The target is a PerC family transcriptional regulator from Escherichia.

Target sequence: MITDKKAEELEQRGLWRRAAARWQELLLNYLQEDDRICIQRRIQHCLKRAKMKSQRATSPQLLASQSMTTCGSAVGE

Starting binder: MLELLKSIVDSILDKIMSIIMMLHMILYSLYRMINSGSSAASATTIAIARGLKSIIRILLSMYKMFVEIDDELEEELRRERRRRRRHQ

In silico complex, binder last:
């Protein structure tokens, strides 16, 4: 198991992209398969949270559309 | 406007991270080849892996610089939205 308090602190502060960069630095130093899978999942989670935060900040119009398109295939993935 | 600039910076950040993750997968494949191949034949493969690590470090440095720009743009957008409150 790999934990890094600097990366977790960044996640708590909502700095998801900085936390992802910290995890990427750790991944460079630790190339074992189990550790890589764990860190990569953490990075993907951080990037997802960053995208959600960025979309909300970029397009307030999206919030109004979201209430109408929620029943459709508005989920892009 | 600020919204366009923010969108561009977010796109760049997503591209850089995707490249970094792709390079990590390549690096893992190289290490797997080293583990299953002979040590003498893998000297070239180790040199390639070292170069790939350096490229990843450079991309991470660029990623961090763009994150700082993204943070500044987000702060300016928050200020602009506070100024645009016509209803109190």
């Amino acid at each position: 198991m790999i934990t890094d308090k600097k990366a977790e602190e960044l996640e708590q502060r909502g700095l998801w992209r900085r936390a992802a960069a910290r995890w990427q630095e750790l991944l460079l130093n630790y190339l074992q398969e189990d550790d890589r899978i764990c860190i990569q999942r953490r990075i993907q989670h951080c990037l997802k949270r960053a995208k959600m935060k960025s979309q909300r900040a970029t397009s307030p119009q999206l919030l109004a559309s979201q209430s109408m398109t929620t029943c459709g295939s508005a989920v892009g993935e | 406007m600020l919204e366009l600039l923010k969108s561009i910076v977010d796109s760049i950040l997503d591209k850089i991270m995707s490249i970094i993750m792709m390079l990590h997968m390549i690096l893992y494949s190289l290490y797997r080849m080293i583990n299953s191949g002979s040590s003498a034949a893998s000297a070239t493969t180790i040199a390639i892996a070292r170069g790939l690590k350096s490229i990843i470090r450079i991309l991470l440095s660029m990623y961090k610089m763009f994150v700082e720009i993204d943070d500044e743009l987000e702060e300016e957008l928050r200020r602009e939205r506070r100024r645009r409150r016509r209803h109190q």

All structures and binding effects described here are computed predictions, not experimental measurements.

Taken as a pair, M21Q+K53R appears binding-neutral in the prediction. Binder position 21 trades packing against target Gln44 for a hydrogen bond to it, while Arg53 stays against target Leu28 and bonds to target Asn29. The starting design remains the parent, the best design so far, from which each variant is made.

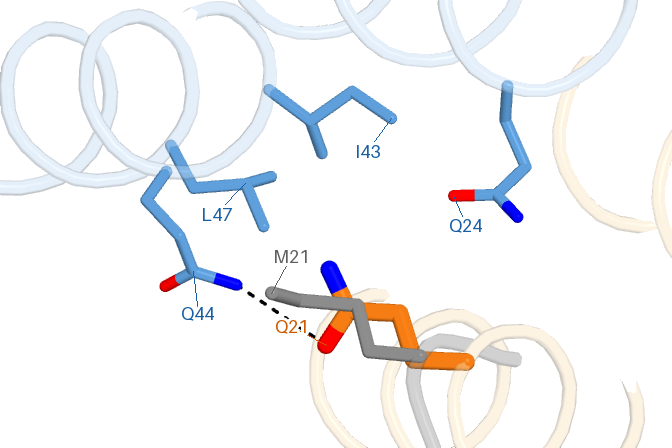
M21Q beside target Gln24, Ile43, Gln44 and Leu47, with the old side chain gray, the new one orange and target residues blue. These views use one predicted model apiece and draw its polar contacts as dashes; the text counts only contacts that most of the models share.

For M25L+L27I+Y31F, the model gives essentially unaltered binding, and the parent stays. Binder position 25 only grazes the target, and 27 makes no lasting contact. Phe31 rests on target Leu31 as the tyrosine does, suggesting that the hydroxyl is dispensable here.

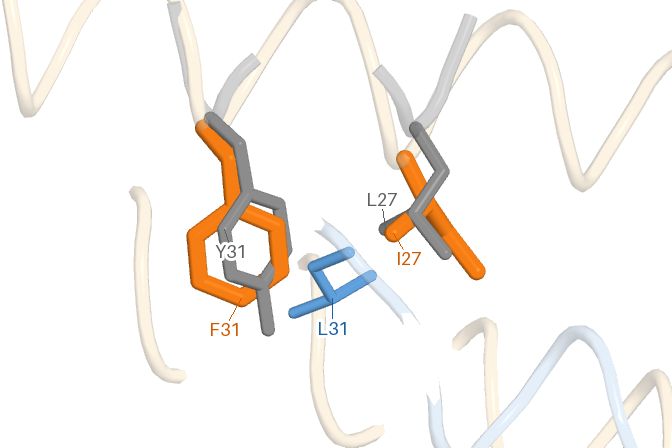
Y31F and L27I, shown with target Leu31.

Upon L27D+K64N+D71W, the complex is predicted to form about as readily, so the parent is kept. The binder gives up the salt bridges from Lys64 to target Glu25 and from Asp71 to target Arg18, and the new side chains merely brush the surface. The contacts do not explain why this costs so little.

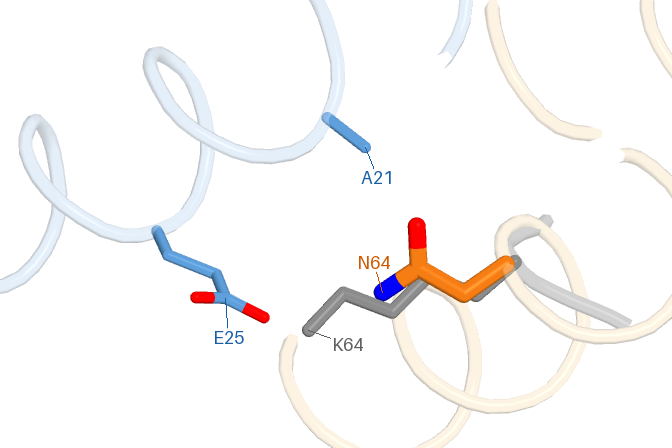
K64N near target Ala21 and Glu25.

As I read the prediction, L4D+Y28H is a gain for binding, and this variant becomes the parent. In the binder's first helix, His28 keeps the tyrosine's packing against target Arg36 but hydrogen-bonds to the backbone of target Leu27 instead of to target Glu33. Binder Tyr31 also finds the target backbone. The smaller ring may let the helix settle differently, although Asp4, outside the interface, could contribute.

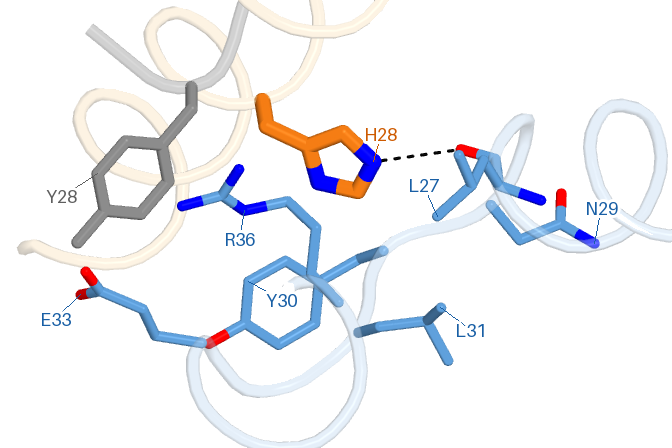
Y28H among target Leu27, Leu31, Glu33 and Arg36.

Introducing K53I+Y63D leaves predicted affinity about the same, and neither substitution is kept. Binder Ile53 still lies against target Leu28, while Asp63 loses most of the tyrosine's contact with target Arg17 and Ala21. New packing elsewhere may compensate.

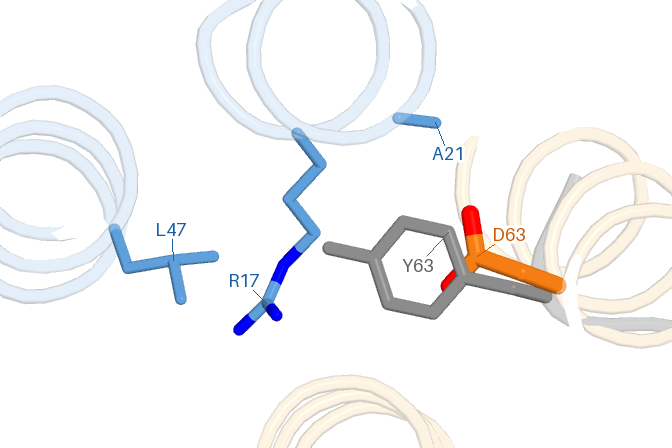
Y63D with target Arg17, Ala21 and Leu47.

What H24F+L60F produces in the model is weaker binding, so the parent stands. Binder Phe60 touches the same residues as the leucine. Phe24 adds packing but cannot make the histidine's hydrogen bonds to target Gln24, which suggests that this site prefers a polar partner.

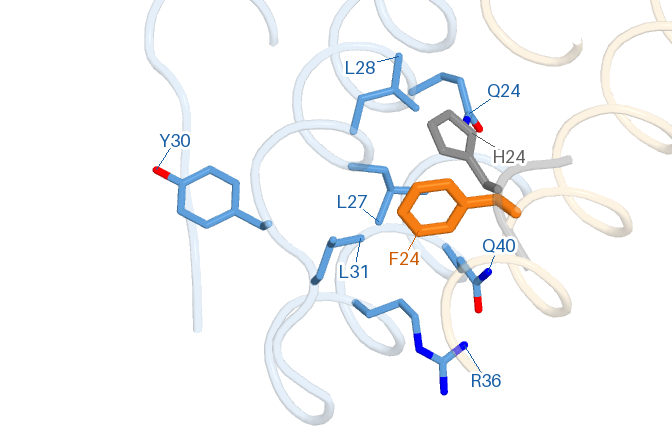
H24F among target Gln24, Leu27, Leu28 and Arg36.

Taken together, M17L+I56L appears to disfavor binding in the model and is dropped. Binder Leu56 preserves the contact with target Leu28. Leu17 still meets target Leu47 but no longer target Gln24, which also loses contacts with binder Ile20 and His24. Branched leucine may lack methionine's reach.

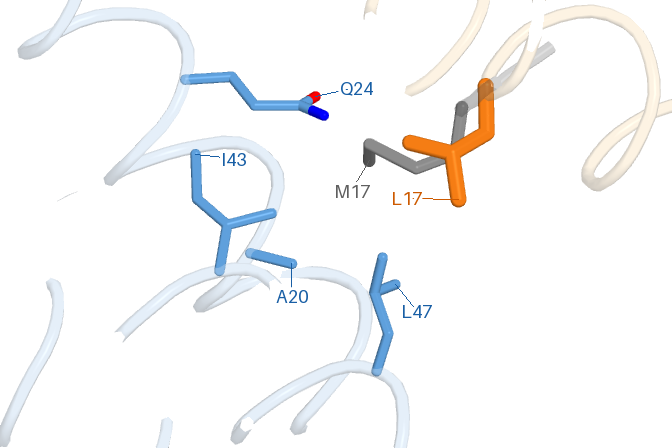
M17L beside target Ala20, Gln24, Ile43 and Leu47.

Model output for S7R+H24D shows improved binding, and both substitutions enter the parent. Binder Asp24 gives up the hydrogen bonds to target Gln24, as Phe24 does, but gains a salt bridge with target Arg36. Since binder Arg7 only skims target Thr58, the new charge pair is the likelier cause.

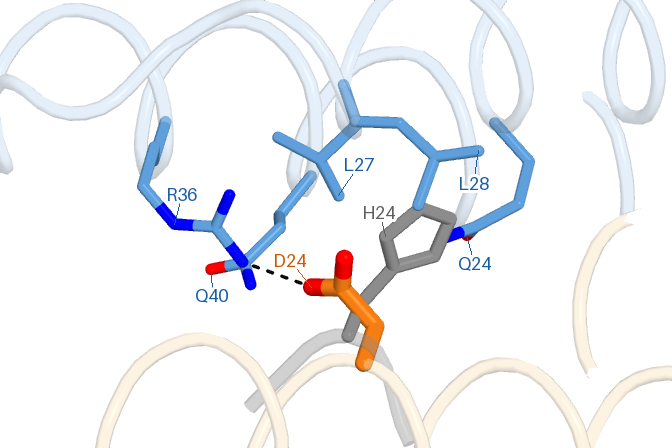
H24D among target Gln24, Leu27, Leu28 and Arg36.

Upon M17A+Y63H, the modelled complex forms far less readily, and the variant is discarded. Binder Ala17 makes a backbone hydrogen bond to target Gln24 but no longer reaches target Leu47, and His63 loses target Arg17. Because the earlier variant containing Y63D is tolerated, suspicion falls mainly on the missing methionine.

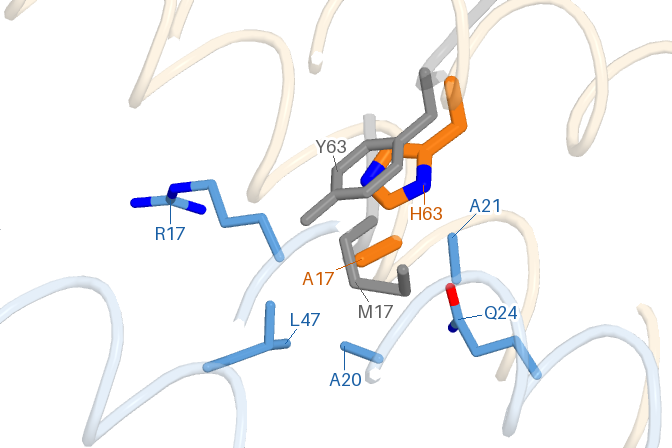
Y63H and M17A with target Arg17, Ala21, Gln24 and Leu47.

The way I see it, D10Y+Y63F is a large predicted loss for binding, and the parent is unchanged. Binder Phe63 preserves the ring's packing. Tyr10 still hydrogen-bonds to target Ser54, but target Arg17 loses its salt bridges to both position 10 and binder Asp14, which turns to target Lys51. Stripping these acidic partners from the arginine probably does the damage.

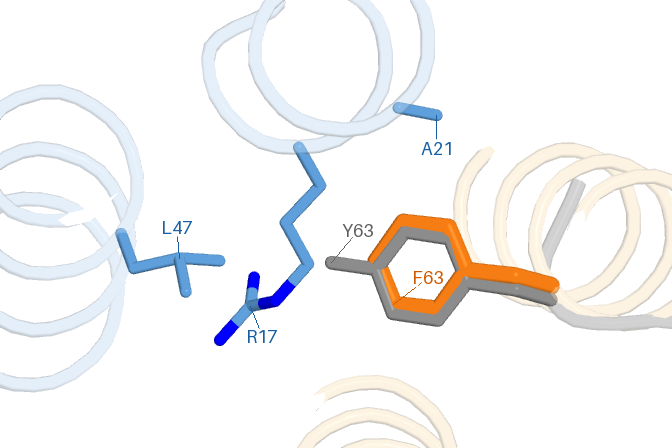
Y63F beside target Arg17, Ala21 and Leu47.

Introducing L60Q+L77I increases predicted affinity, giving a new parent. In the binder's second helix, Leu60 lies against target Ala21, Gln24 and Glu25, a largely polar patch. The amide of Gln60 hydrogen-bonds to target Gln24, plausibly replacing the partner lost with binder His24. Ile77 has no stable target contact.

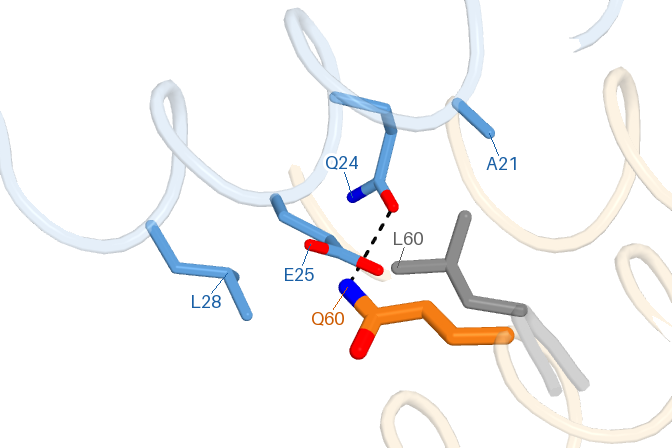
L60Q near target Ala21, Gln24, Glu25 and Leu28.

What M21W+Q60G+Y63M produces is far weaker predicted binding, and it is not carried forward. The model cannot place this binder reliably, so there are no new contacts to interpret. Tryptophan might crowd the methionine's site at target Leu27, Gln40 and Ile43, while glycine removes a hydrogen-bonding side chain and tends to destabilize helices.

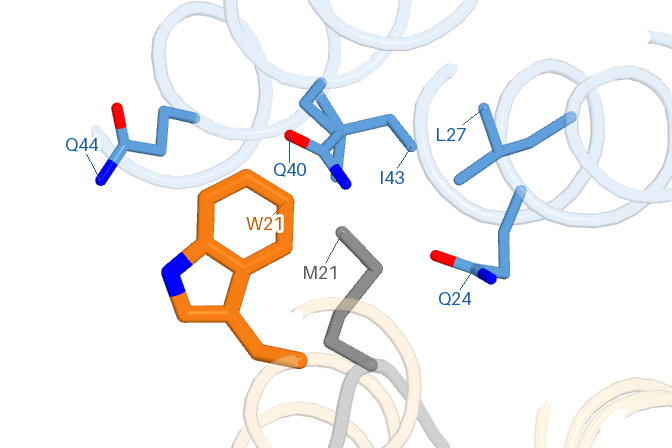
M21W with target Leu27, Gln40 and Ile43.

Taken as a set, A40G+I48A+E68D appears to favor binding in the model and joins the parent. Binder Asp68 forms a salt bridge with target Arg18, which the longer glutamate hardly touches, so geometry may matter more than reach. Binder positions 40, in the loop, and 48, in the second helix, lack steady target contacts but could act indirectly.

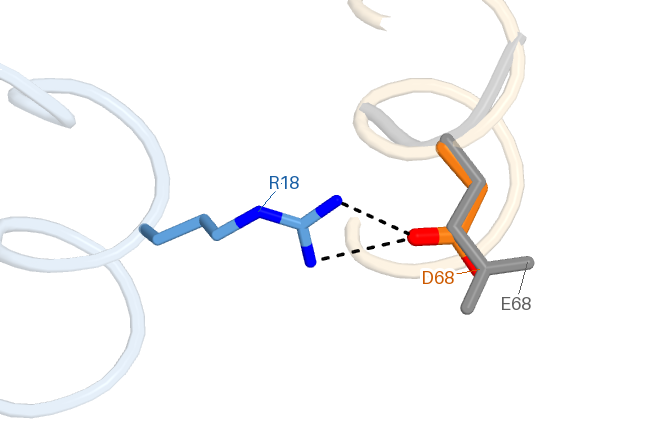
E68D beside target Arg18.

For K6F+Q60L+K64R, the model reports impaired binding, and the parent holds. Binder Phe6 gains packing on target Ser54 and Thr58, and Arg64 maintains the salt bridge to target Glu25. Leu60, however, forfeits the hydrogen bond to target Gln24, and binder Met17 and Met21 each lose some packing.

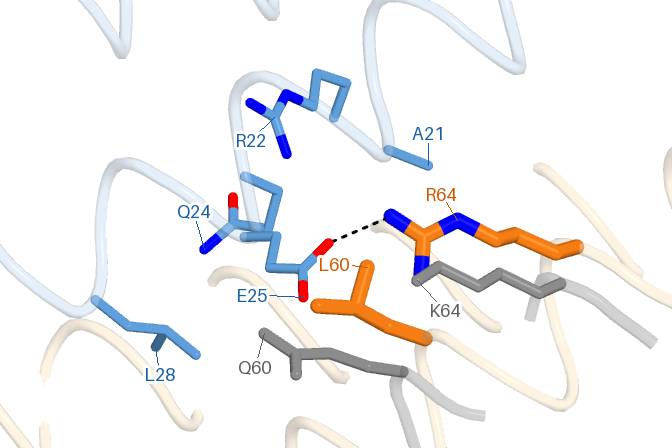
Q60L and K64R near target Ala21, Gln24 and Glu25.

Upon S39G+Q60L, the complex is expected to form less readily, so this variant is set aside. Binder position 39, in the loop, makes no lasting target contact, while the same hydrogen bond and methionine packing vanish again. Two losses sharing Q60L argue for glutamine here, though neither isolates it.

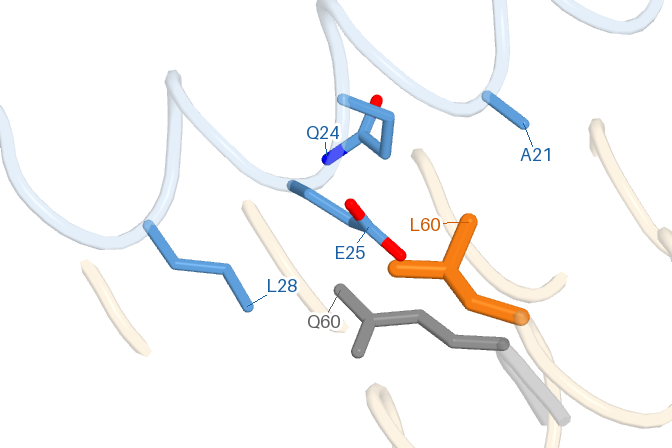
Q60L with target Ala21, Gln24, Glu25 and Leu28.

To my eye, K6F+R57L+D70Q is a computed gain for binding, and it becomes the parent. Where the binder's lysine has no steady contact, Phe6 lays its ring against target Ser54, Ala57 and Thr58. Binder Leu57 and Gln70 touch only lightly, and salt bridges appear from Asp10 to target Lys51 and from Arg32 to target Glu33. Q60L may have masked a benefit of K6F earlier.

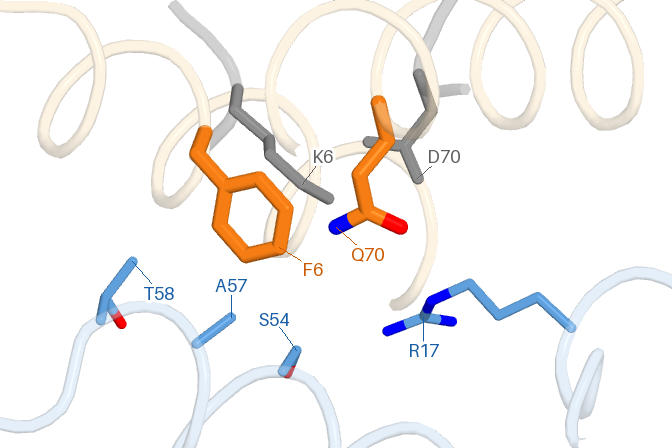
K6F and D70Q with target Arg17, Ser54, Ala57 and Thr58.

Introducing M21Q+K64R leaves computed affinity roughly unchanged, and the parent remains. Binder Gln21 exchanges packing on target Leu27 and Ile43 for a hydrogen bond to target Gln24, but binder Gln60 loses its own bond there, so the two may compete. Arg64 keeps only a faint contact with target Glu25.

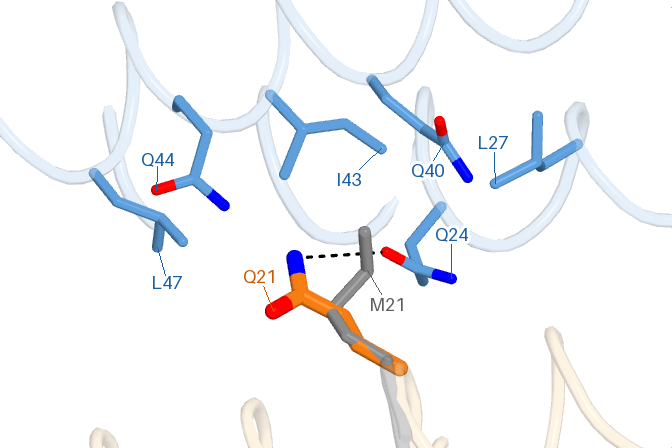
M21Q among target Gln24, Leu27 and Ile43.

What R32M+S36A+K64R produces is much the same predicted binding, and it is not adopted. Binder Met32 replaces a salt bridge to target Glu33 with packing on target Leu31, perhaps an even trade. Binder Ala36 stays off the interface, and Arg64 pairs with target Glu25 as the lysine does.

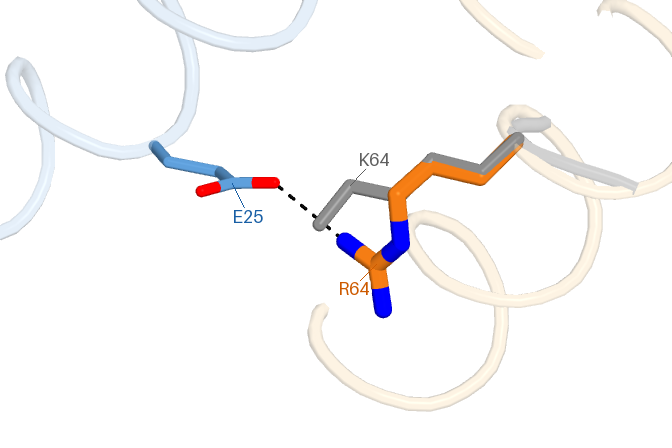
K64R beside target Glu25.

The best design overall carries L4D+K6F+S7R+H24D+Y28H+A40G+I48A+R57L+L60Q+E68D+D70Q+L77I and is predicted to bind far better than the starting design.

Final binder: MLEDLFRIVDSILDKIMSIIMMLDMILHSLYRMINSGSSGASATTIAAARGLKSIILILQSMYKMFVDIQDELEEEIRRERRRRRRHQ

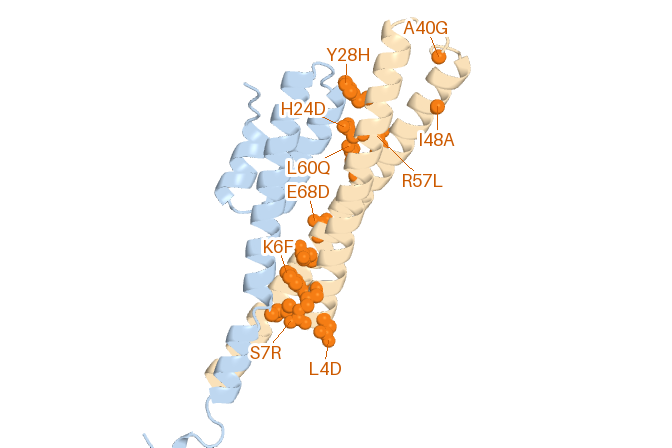
The final complex, with the target pale blue, the binder pale orange and side chains that differ from the start as orange spheres.

The predictions favor a binder that meets this target's arginines with acidic side chains: Asp10 and Asp14 for target Arg17, Asp24 for target Arg36, and Asp68 for target Arg18. They also favor a long, flexible Met17 against target Leu47 and a hydrogen-bonding Gln60 at target Gln24. Toward the ends of the first helix, aromatic Phe6 covers target Ser54, Ala57 and Thr58, and His28 sits by target Glu33 and Arg36. Binder positions 31, 32, 53 and 64 appear more forgiving. Since the substitutions come in groups, these assignments are inferences.

The changes to avoid, on the same evidence, are a shorter side chain at binder position 17, an aromatic ring at 10 or 24, a return to leucine at 60, and the combination M21W+Q60G+Y63M. Extra packing does not reliably help, particularly when it leaves a charged or polar target residue without its partner.